# Tuning a minibinder against an archaeal peptidase A2 domain protein

The starting design is a 71-residue minibinder that lays one strand alongside a strand of its target, a peptidase A2 domain-containing protein from a Candidatus Woesearchaeota archaeon.

Target sequence: MPSFKYQEGKSLLFETIKRPLIELEIYSEKSGKWIAISDVLADTGADICLLPRFIGDLLVGKVTTGTYKEIRGIVPNTFLNGYIHKLKIKIANYEFIAPVFIADSDNVTPILGRNESLDLFKACFDGEITNIEEK

Starting design: MSDDSFKNYSIIARLARDEDGREVMQVRIEFEDSDGKRVAHEFVLRDGEVIKGPNMSVSELVDFILEQLAQ

Co-folded model of the target and the binder:
């Protein structure tokens, strides 16, 4: 049963804040090996898993073969372009396949989002520890 | 002793701001070398370029990582 300590980080609004960061592995079809990604934000407010482009380039042969999508930003006339791929993800001993939005930008943080991913688990967030259990 | 090669290789990617307030990606890559020692490399990325770290493009960084994973 995996548990992850919150990690302290810098905040624009506060000097520091603790965030529910976890570790997971994603299978790289390009290399034939699992790659560990640390400091992934477990985000109950995100519809989908998110990765920066350079990590996507490590995982799939061609990022652009995924399903193209635009995600509109909060600021008018802003958007994030990317490609959705179904990827094999492993959290501790739990392996699953999830849709992952690989952004066409390196300037995004890795996120574990809800659809076919975080929602597969019973997740508890208590301000110090994130517990992720199989339902 | 150690598990497969994937437990020996991890990536941390965090958004940050540089000294000019511009958004950048801080990347830290950790792995065990052939002697069992933990090695770490740190990079700062912006717009497809490594702006702090080894003199290489982001594309060259991807290729370097893939070469390490292949062996």
């Amino acid at each position: 049963m995996p548990s992850f300590k919150y990690q302290e980080g810098k905040s624009l609004l506060f000097e520091t804040i603790k965030r529910p960061l976890i570790e997971l592995e994603i299978y790289s079809e390009k290399s034939g090996k699992w790659i560990a990604i640390s400091d992934v934000l477990a985000d109950t407010g995100a519809d989908i898993c998110l990765l920066p482009r350079f990590i996507g380039d490590l995982l799939v042969g061609k990022v652009t073969t995924g399903t193209y999508k635009e995600i509109r930003g909060i600021v008018p006339n802003t958007f994030l372009n990317g490609y959705i791929h179904k990827l094999k993800i492993k959290i501790a001993n739990y392996e699953f396949i999830a849709p992952v939005f690989i952004a066409d930008s390196d300037n995004v943080t890795p996120i574990l989002g809800r659809n076919e991913s975080l929602d597969l688990f019973k997740a508890c967030f208590d301000g110090e520890i994130t517990n992720i259990e199989e339902k | 002793m150690s598990d497969d090669s994937f437990k020996n290789y991890s990536i941390i990617a965090r958004l940050a701001r540089d000294e000019d307030g511009r958004e950048v990606m801080q990347v830290r890559i950790e792995f065990e070398d052939s002697d069992g020692k933990r090695v770490a490399h740190e990079f700062v990325l912006r717009d497809g370029e490594v702006i702090k770290g080894p003199n290489m493009s982001v594309s060259e960084l991807v290729d370097f990582i893939l070469e390490q994973l292949a062996q």

Binder Y9 and I11 pair with the target through backbone hydrogen bonds, both to A36 and I11 also to S38. Binder R14 forms a salt bridge with target D39. Nearby, binder A13, V27, L45 and V62 surround target F54, while I65, L66 and L69 on the binder's helix cover the surface around target L58 and I35.

All structures and binding outcomes here are computed, not measured. Each variant is compared with the baseline, the best design so far.

## L15→H and V27→S

Binder L15, on the first strand, lies against the target's N107–T109 loop, and V27, on the second, meets target F54. Predicted affinity for this variant goes down. Histidine keeps the loop contacts, but serine hardly reaches F54. Lost hydrophobic cover is a plausible cause, though either substitution could contribute.

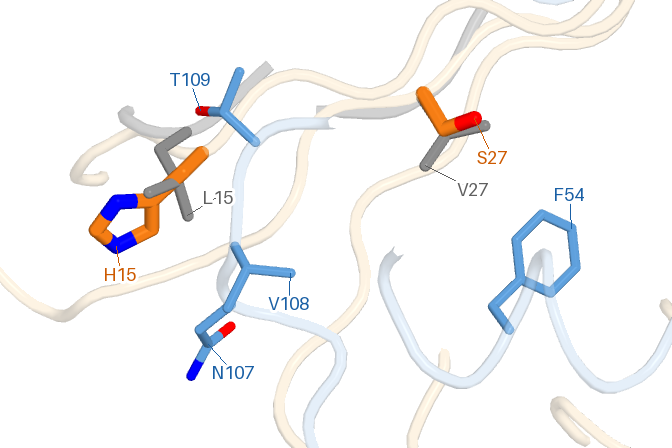
L15→H and V27→S near target F54 and N107–T109, with old side chains gray, new ones orange and target residues blue. These views use one predicted model apiece and draw its polar contacts as dashes; the text follows the consensus of the predictions, so the two can differ.

## L45→M, V58→R and L69→D

Binder L45 touches target F54, V58 grazes F54 and D106, and L69 rests on S31 and I35. The variant is predicted to be a far worse binder. M45 keeps F54, and R58 and D69 form salt bridges with target D106 and K33, respectively. However, R58 sits near the like-charged target R53, and D69 abandons I35, costs that may outweigh the new bridges.

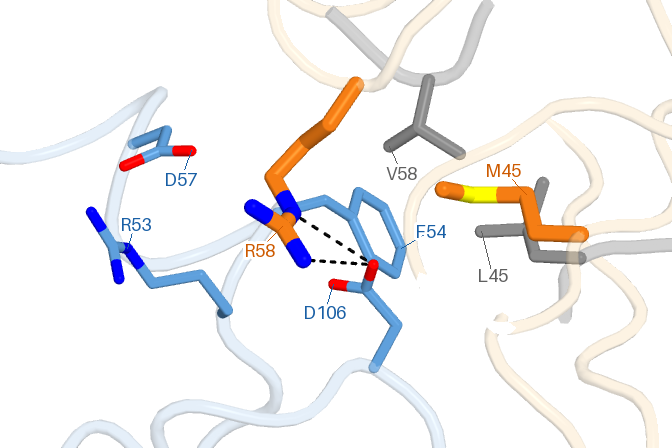
V58→R and L45→M beside target R53, F54, D57 and D106.

## R14→K, V58→A and Q71→F

Binder R14 pairs with target D39, while V58 and the terminal Q71 only brush the target. After these substitutions, the binder is expected to lose affinity. Lysine preserves the salt bridge and F71 finds no lasting partner, but binder Y9 loses its backbone bond to target A36. Weaker strand pairing may explain the result.

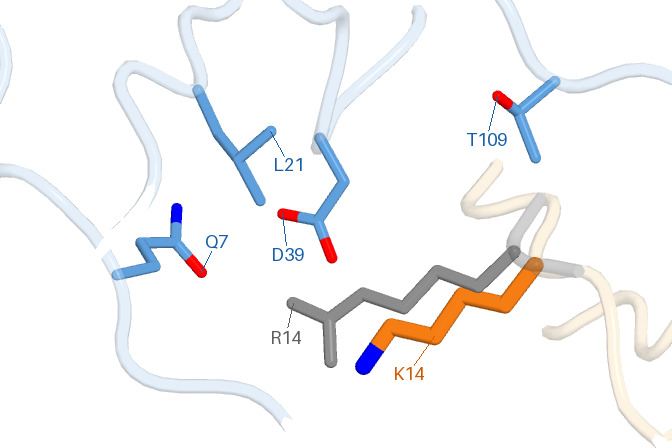
R14→K with target Q7, L21, D39 and T109.

## S10→K, V24→I and E60→Q

Binder S10, on the pairing strand, touches target A36, whereas V24 and E60 have no regular contact. Together, the substitutions improve predicted binding. K10 keeps A36, reaches target S38 and forms a salt bridge with target E23. That charge pair is the likeliest reason, although it is not tested alone. All three carry forward into the new baseline.

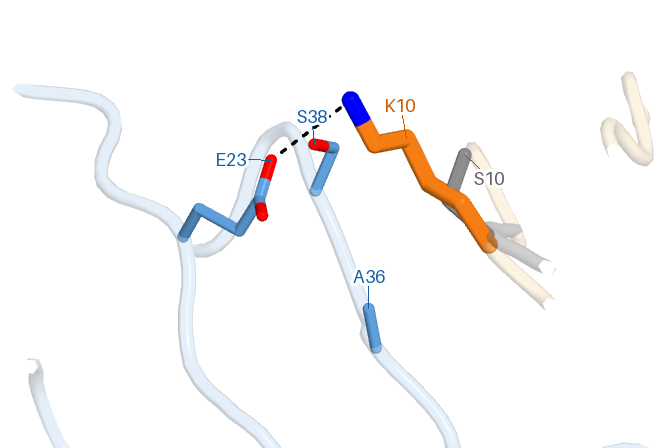
S10→K with target E23, A36 and S38.

## M25→K

In this baseline, M25 on the binder's second strand leans against target F54. Predicted affinity drops sharply with lysine there. The complex has no reliable modelled arrangement, so new contacts cannot be read. A charge is probably hard to accommodate beside this hydrophobic patch.

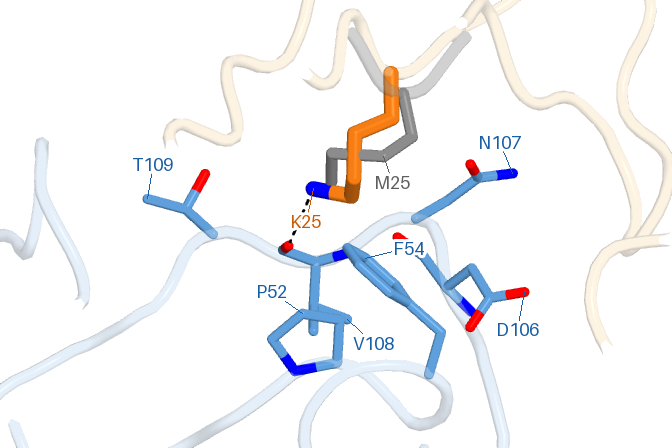
M25→K with target P52, F54 and D106–T109.

## I65→V

I65, in the binder's helix, contacts target L58. The valine variant is modelled as a worse binder. It still reaches L58, but being a carbon smaller, it probably fills the space less snugly.

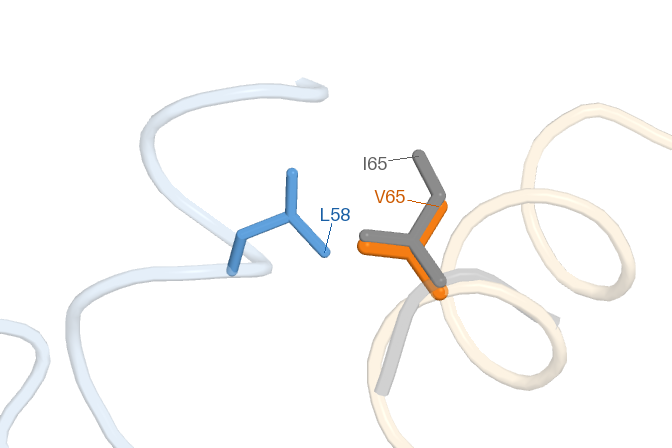
I65→V beside target L58.

## L66→A

The neighboring binder L66 touches target K30 and L58. With alanine, the binder shows a large computed loss in affinity. A66 loses K30 and only skims L58, and binder M25 comes off target F54. Leucine's bulk seems necessary to seat the helix.

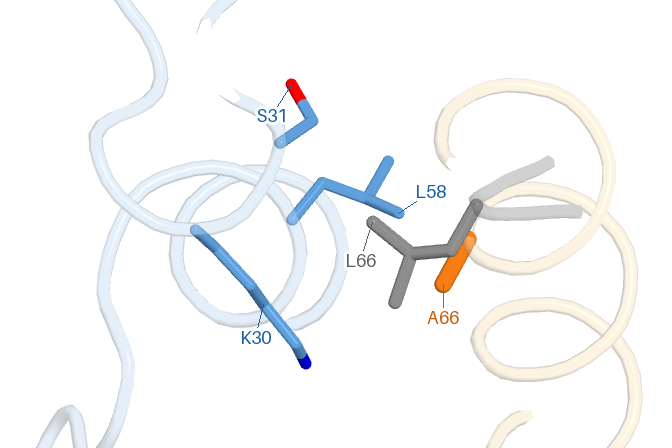
L66→A with target K30, S31 and L58.

## I65→W

This substitution puts a large aromatic ring where binder I65 meets target L58. The predicted result is a severe loss of binding. Tryptophan keeps L58, but binder A13 and M25 both lose target F54. The ring may wedge the surfaces out of their earlier fit.

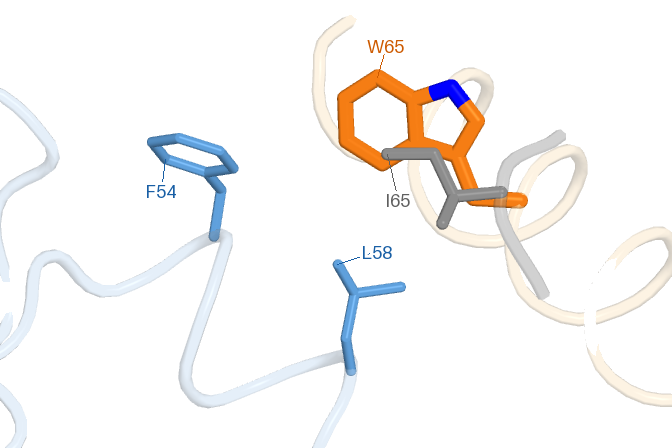
I65→W with target F54 and L58.

## F6→Y, K10→R and V27→R

Binder F6 has no stable contact, K10 pairs with target E23, and V27 touches target F54. Predicted affinity falls steeply, and no dependable binding geometry emerges. V27→R is the main suspect because it brings charge into the hydrophobic patch while the others are conservative, but the effects are not separated.

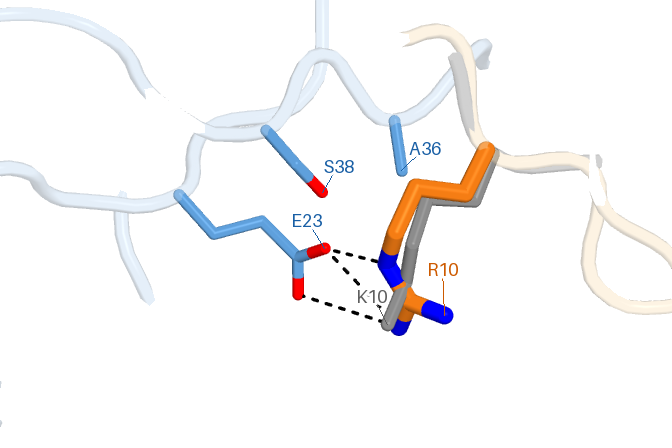
K10→R with target E23, A36 and S38.

## K10→N and I11→L

Binder K10 holds the salt bridge to target E23, and I11 nestles against target I35 and I37. This variant is predicted to bind less well than the baseline. N10 trades the bridge for a hydrogen bond to target S38. L11 keeps its backbone pairing, but its side chain shifts to target I55. Either change could be costly.

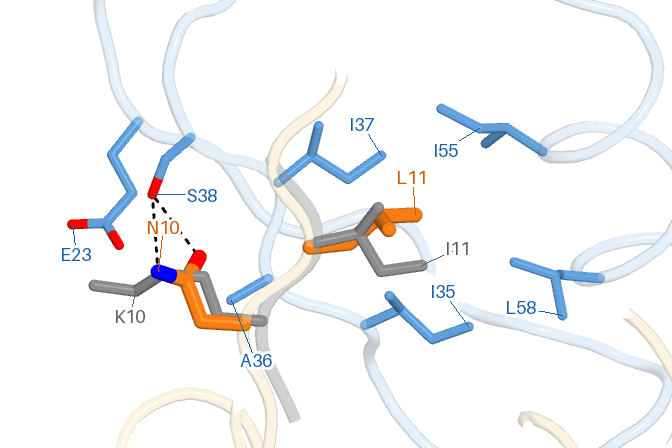
K10→N and I11→L with target E23, I35–S38, I55 and L58.

## I65→T

Here binder I65, against target L58, becomes smaller and polar. A large loss in affinity is predicted. Threonine still touches L58, while binder M25 loses target F54. Since valine, tryptophan and threonine all retain L58 yet fare worse, both size and hydrophobicity appear to matter.

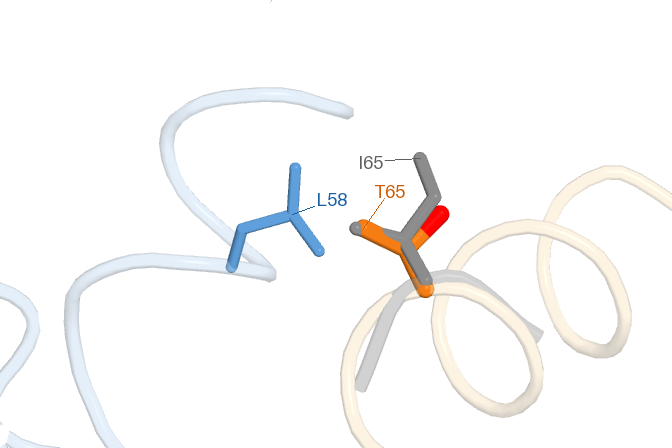
I65→T beside target L58.

## M25→F

Binder M25, which contacts target F54, becomes aromatic. Modelled binding weakens greatly. F25 settles against target P52 and D106 instead, and binder A13 loses target F54 and P110. Taken with the lysine result, this suggests the position suits a side chain that is both nonpolar and flexible.

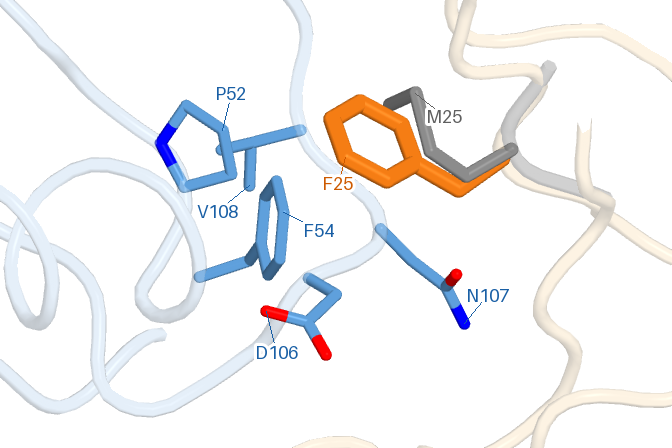
M25→F with target P52, F54 and D106–V108.

## Y9→F

Binder Y9, just before the first strand, bonds to target A36 through its backbone. Predicted affinity goes up when its hydroxyl is removed. F9 makes the same bond, so the contacts do not explain the gain. F9 joins the baseline.

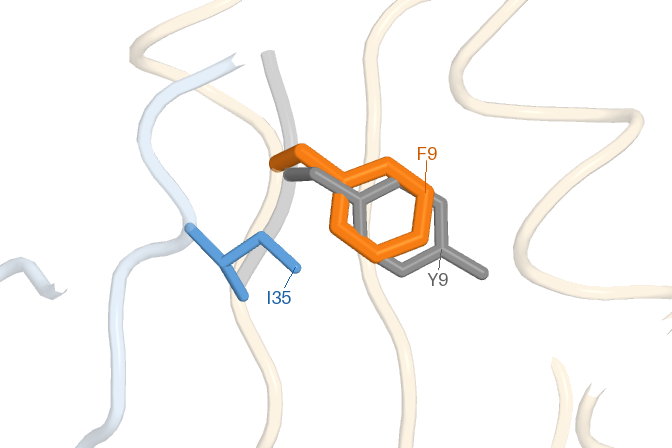
Y9→F near target I35.

## L15→N, E23→V and L69→I

The binder's L15 and its own E23 both touch target N107, while L69 contacts target S31 and I35 and has a backbone hydrogen bond to K33. The variant is a far worse binder in the prediction. N15 adds hydrogen bonds to the target backbone at D106 and V108, and V23 keeps N107. But I69 loses the K33 bond and binder A13 leaves target P110, which may outweigh those additions.

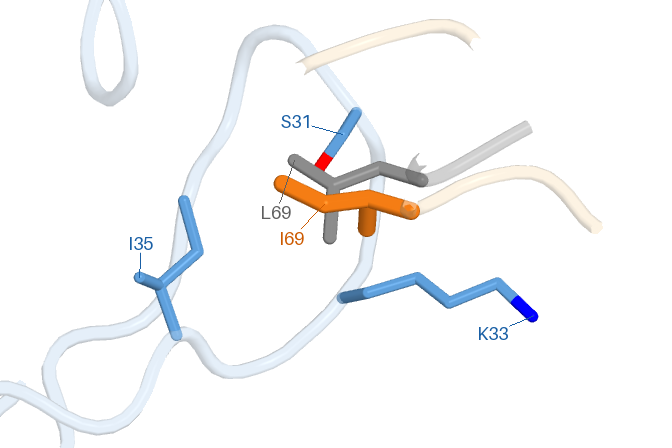
L69→I with target S31, K33 and I35.

## V39→Y and L69→M

Binder V39, on the third strand, has no persistent contact, and L69 sits against target S31 and I35. After both substitutions, the binder is expected to gain affinity. M69 retains leucine's contacts, including the K33 bond, and Y39 stays unengaged. Binder F6 gains a backbone hydrogen bond to target K33, which may help, but neither substitution can take sole credit. Both enter the baseline.

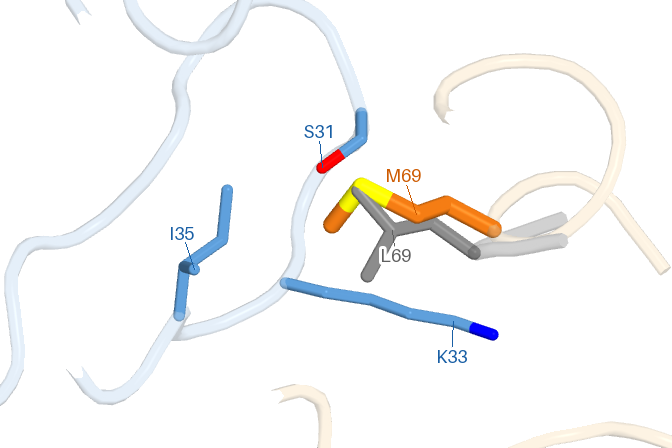
L69→M with target S31, K33 and I35.

## D20→K

Binder D20 lies in a loop that does not engage the target. Reversing its charge leaves predicted binding about the same. Lysine finds no partner either, which probably explains the indifference, and the baseline keeps D20.

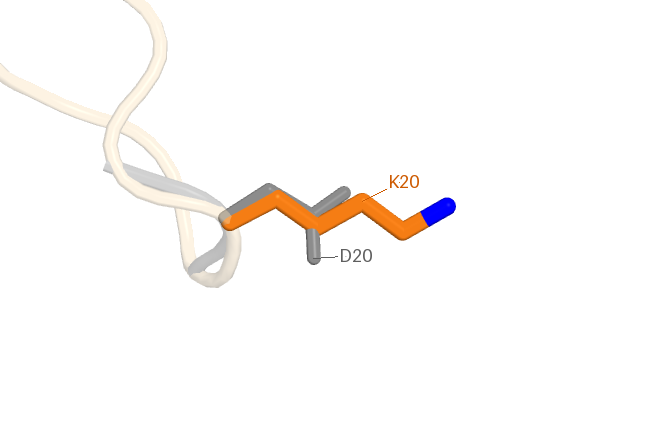
D20→K, with no target residue close enough to draw.

## I12→K, R14→K and M69→P

Binder I12 and R14 both meet target D39, and M69 contacts target S31, K33 and I35. Predicted affinity goes far down. K12 still touches D39, but K14 and P69 disengage, and binder V62 and I65 lose contacts around target F54 and L58. Proline plausibly distorts the helix, with the missing salt bridge perhaps adding to the cost.

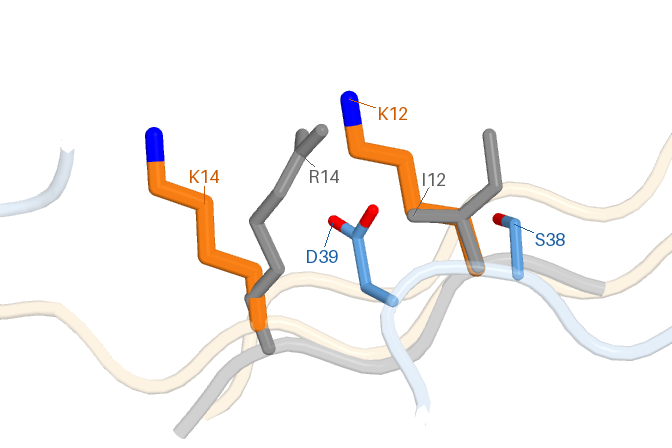
I12→K and R14→K with target S38 and D39.

## M1→N and V44→I

Neither binder M1, at the terminus, nor V44, on the third strand, touches the target consistently. The variant is predicted to be a weaker binder. The replacements make no lasting contacts either, so the interface offers no explanation.

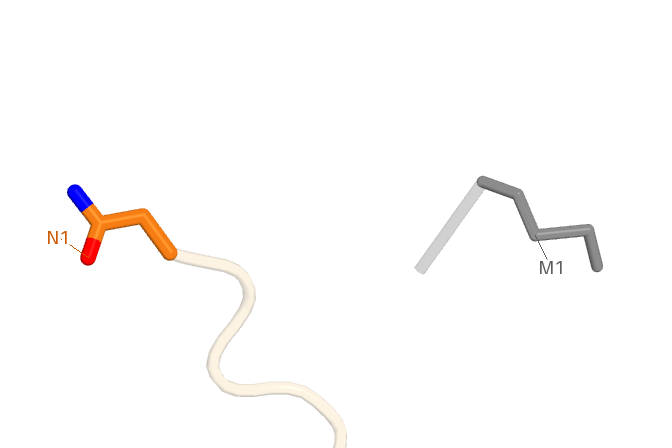
M1→N, with the old binder laid onto the new pose and no target residue close enough to draw.

## L15→P, A40→V and K52→Y

Binder L15 touches target N107, while A40 and K52 are strand residues without a target partner. With these substitutions, the binder loses computed affinity. P15 contacts target T109 instead, and the other two remain unengaged. Proline lacks a backbone NH and may unsettle the first strand, though its effect is not isolated.

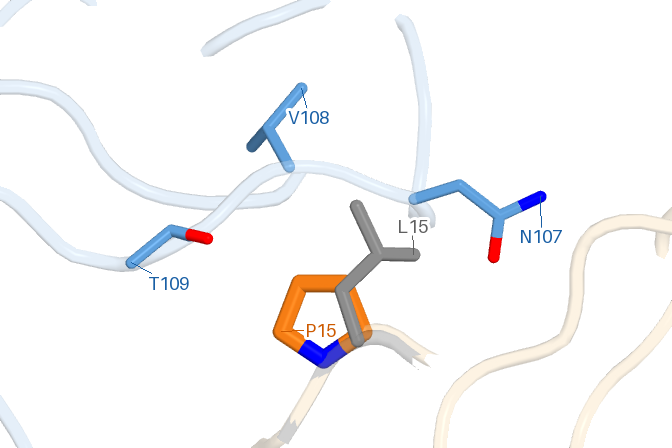
L15→P with target N107, V108 and T109.

## The resulting design

The best design overall carries Y9→F, S10→K, V24→I, V39→Y, E60→Q and L69→M. It is predicted to bind far better than the starting design, with a confidently modelled interface.

Final sequence: MSDDSFKNFKIIARLARDEDGREIMQVRIEFEDSDGKRYAHEFVLRDGEVIKGPNMSVSQLVDFILEQMAQ

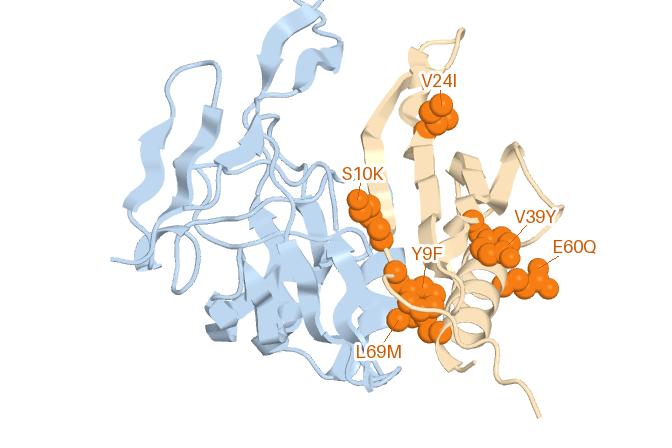
The final complex, with the target pale blue, the binder pale orange and side chains that differ from the start as orange spheres.

## What this target wants from a binder

The predictions favor a strand that pairs with target A36 and S38 through the backbone of binder positions 9 and 11, with phenylalanine at 9 and isoleucine at 11 covering target I35 and I37. Positive side chains complement the acids along that strand, binder K10 facing target E23 and binder R14 facing target D39.

They also favor closely fitted hydrophobic cover over target F54 and L58, supplied by binder V27, L45, V62, I65 and L66. Single substitutions give the clearest evidence, supporting isoleucine at 65, leucine at 66 and methionine at 25, even though M25 has no consistent target contact in the final complex. At binder position 69, methionine or leucine covers target I35 while keeping the bond to K33.

The things to avoid are charged or polar residues in that hydrophobic patch, smaller or bulkier replacements for its well-fitted side chains, and probably proline in the contacting strand or helix. Extra salt bridges and hydrogen bonds do not rescue predicted binding in the variants that also give up existing packing.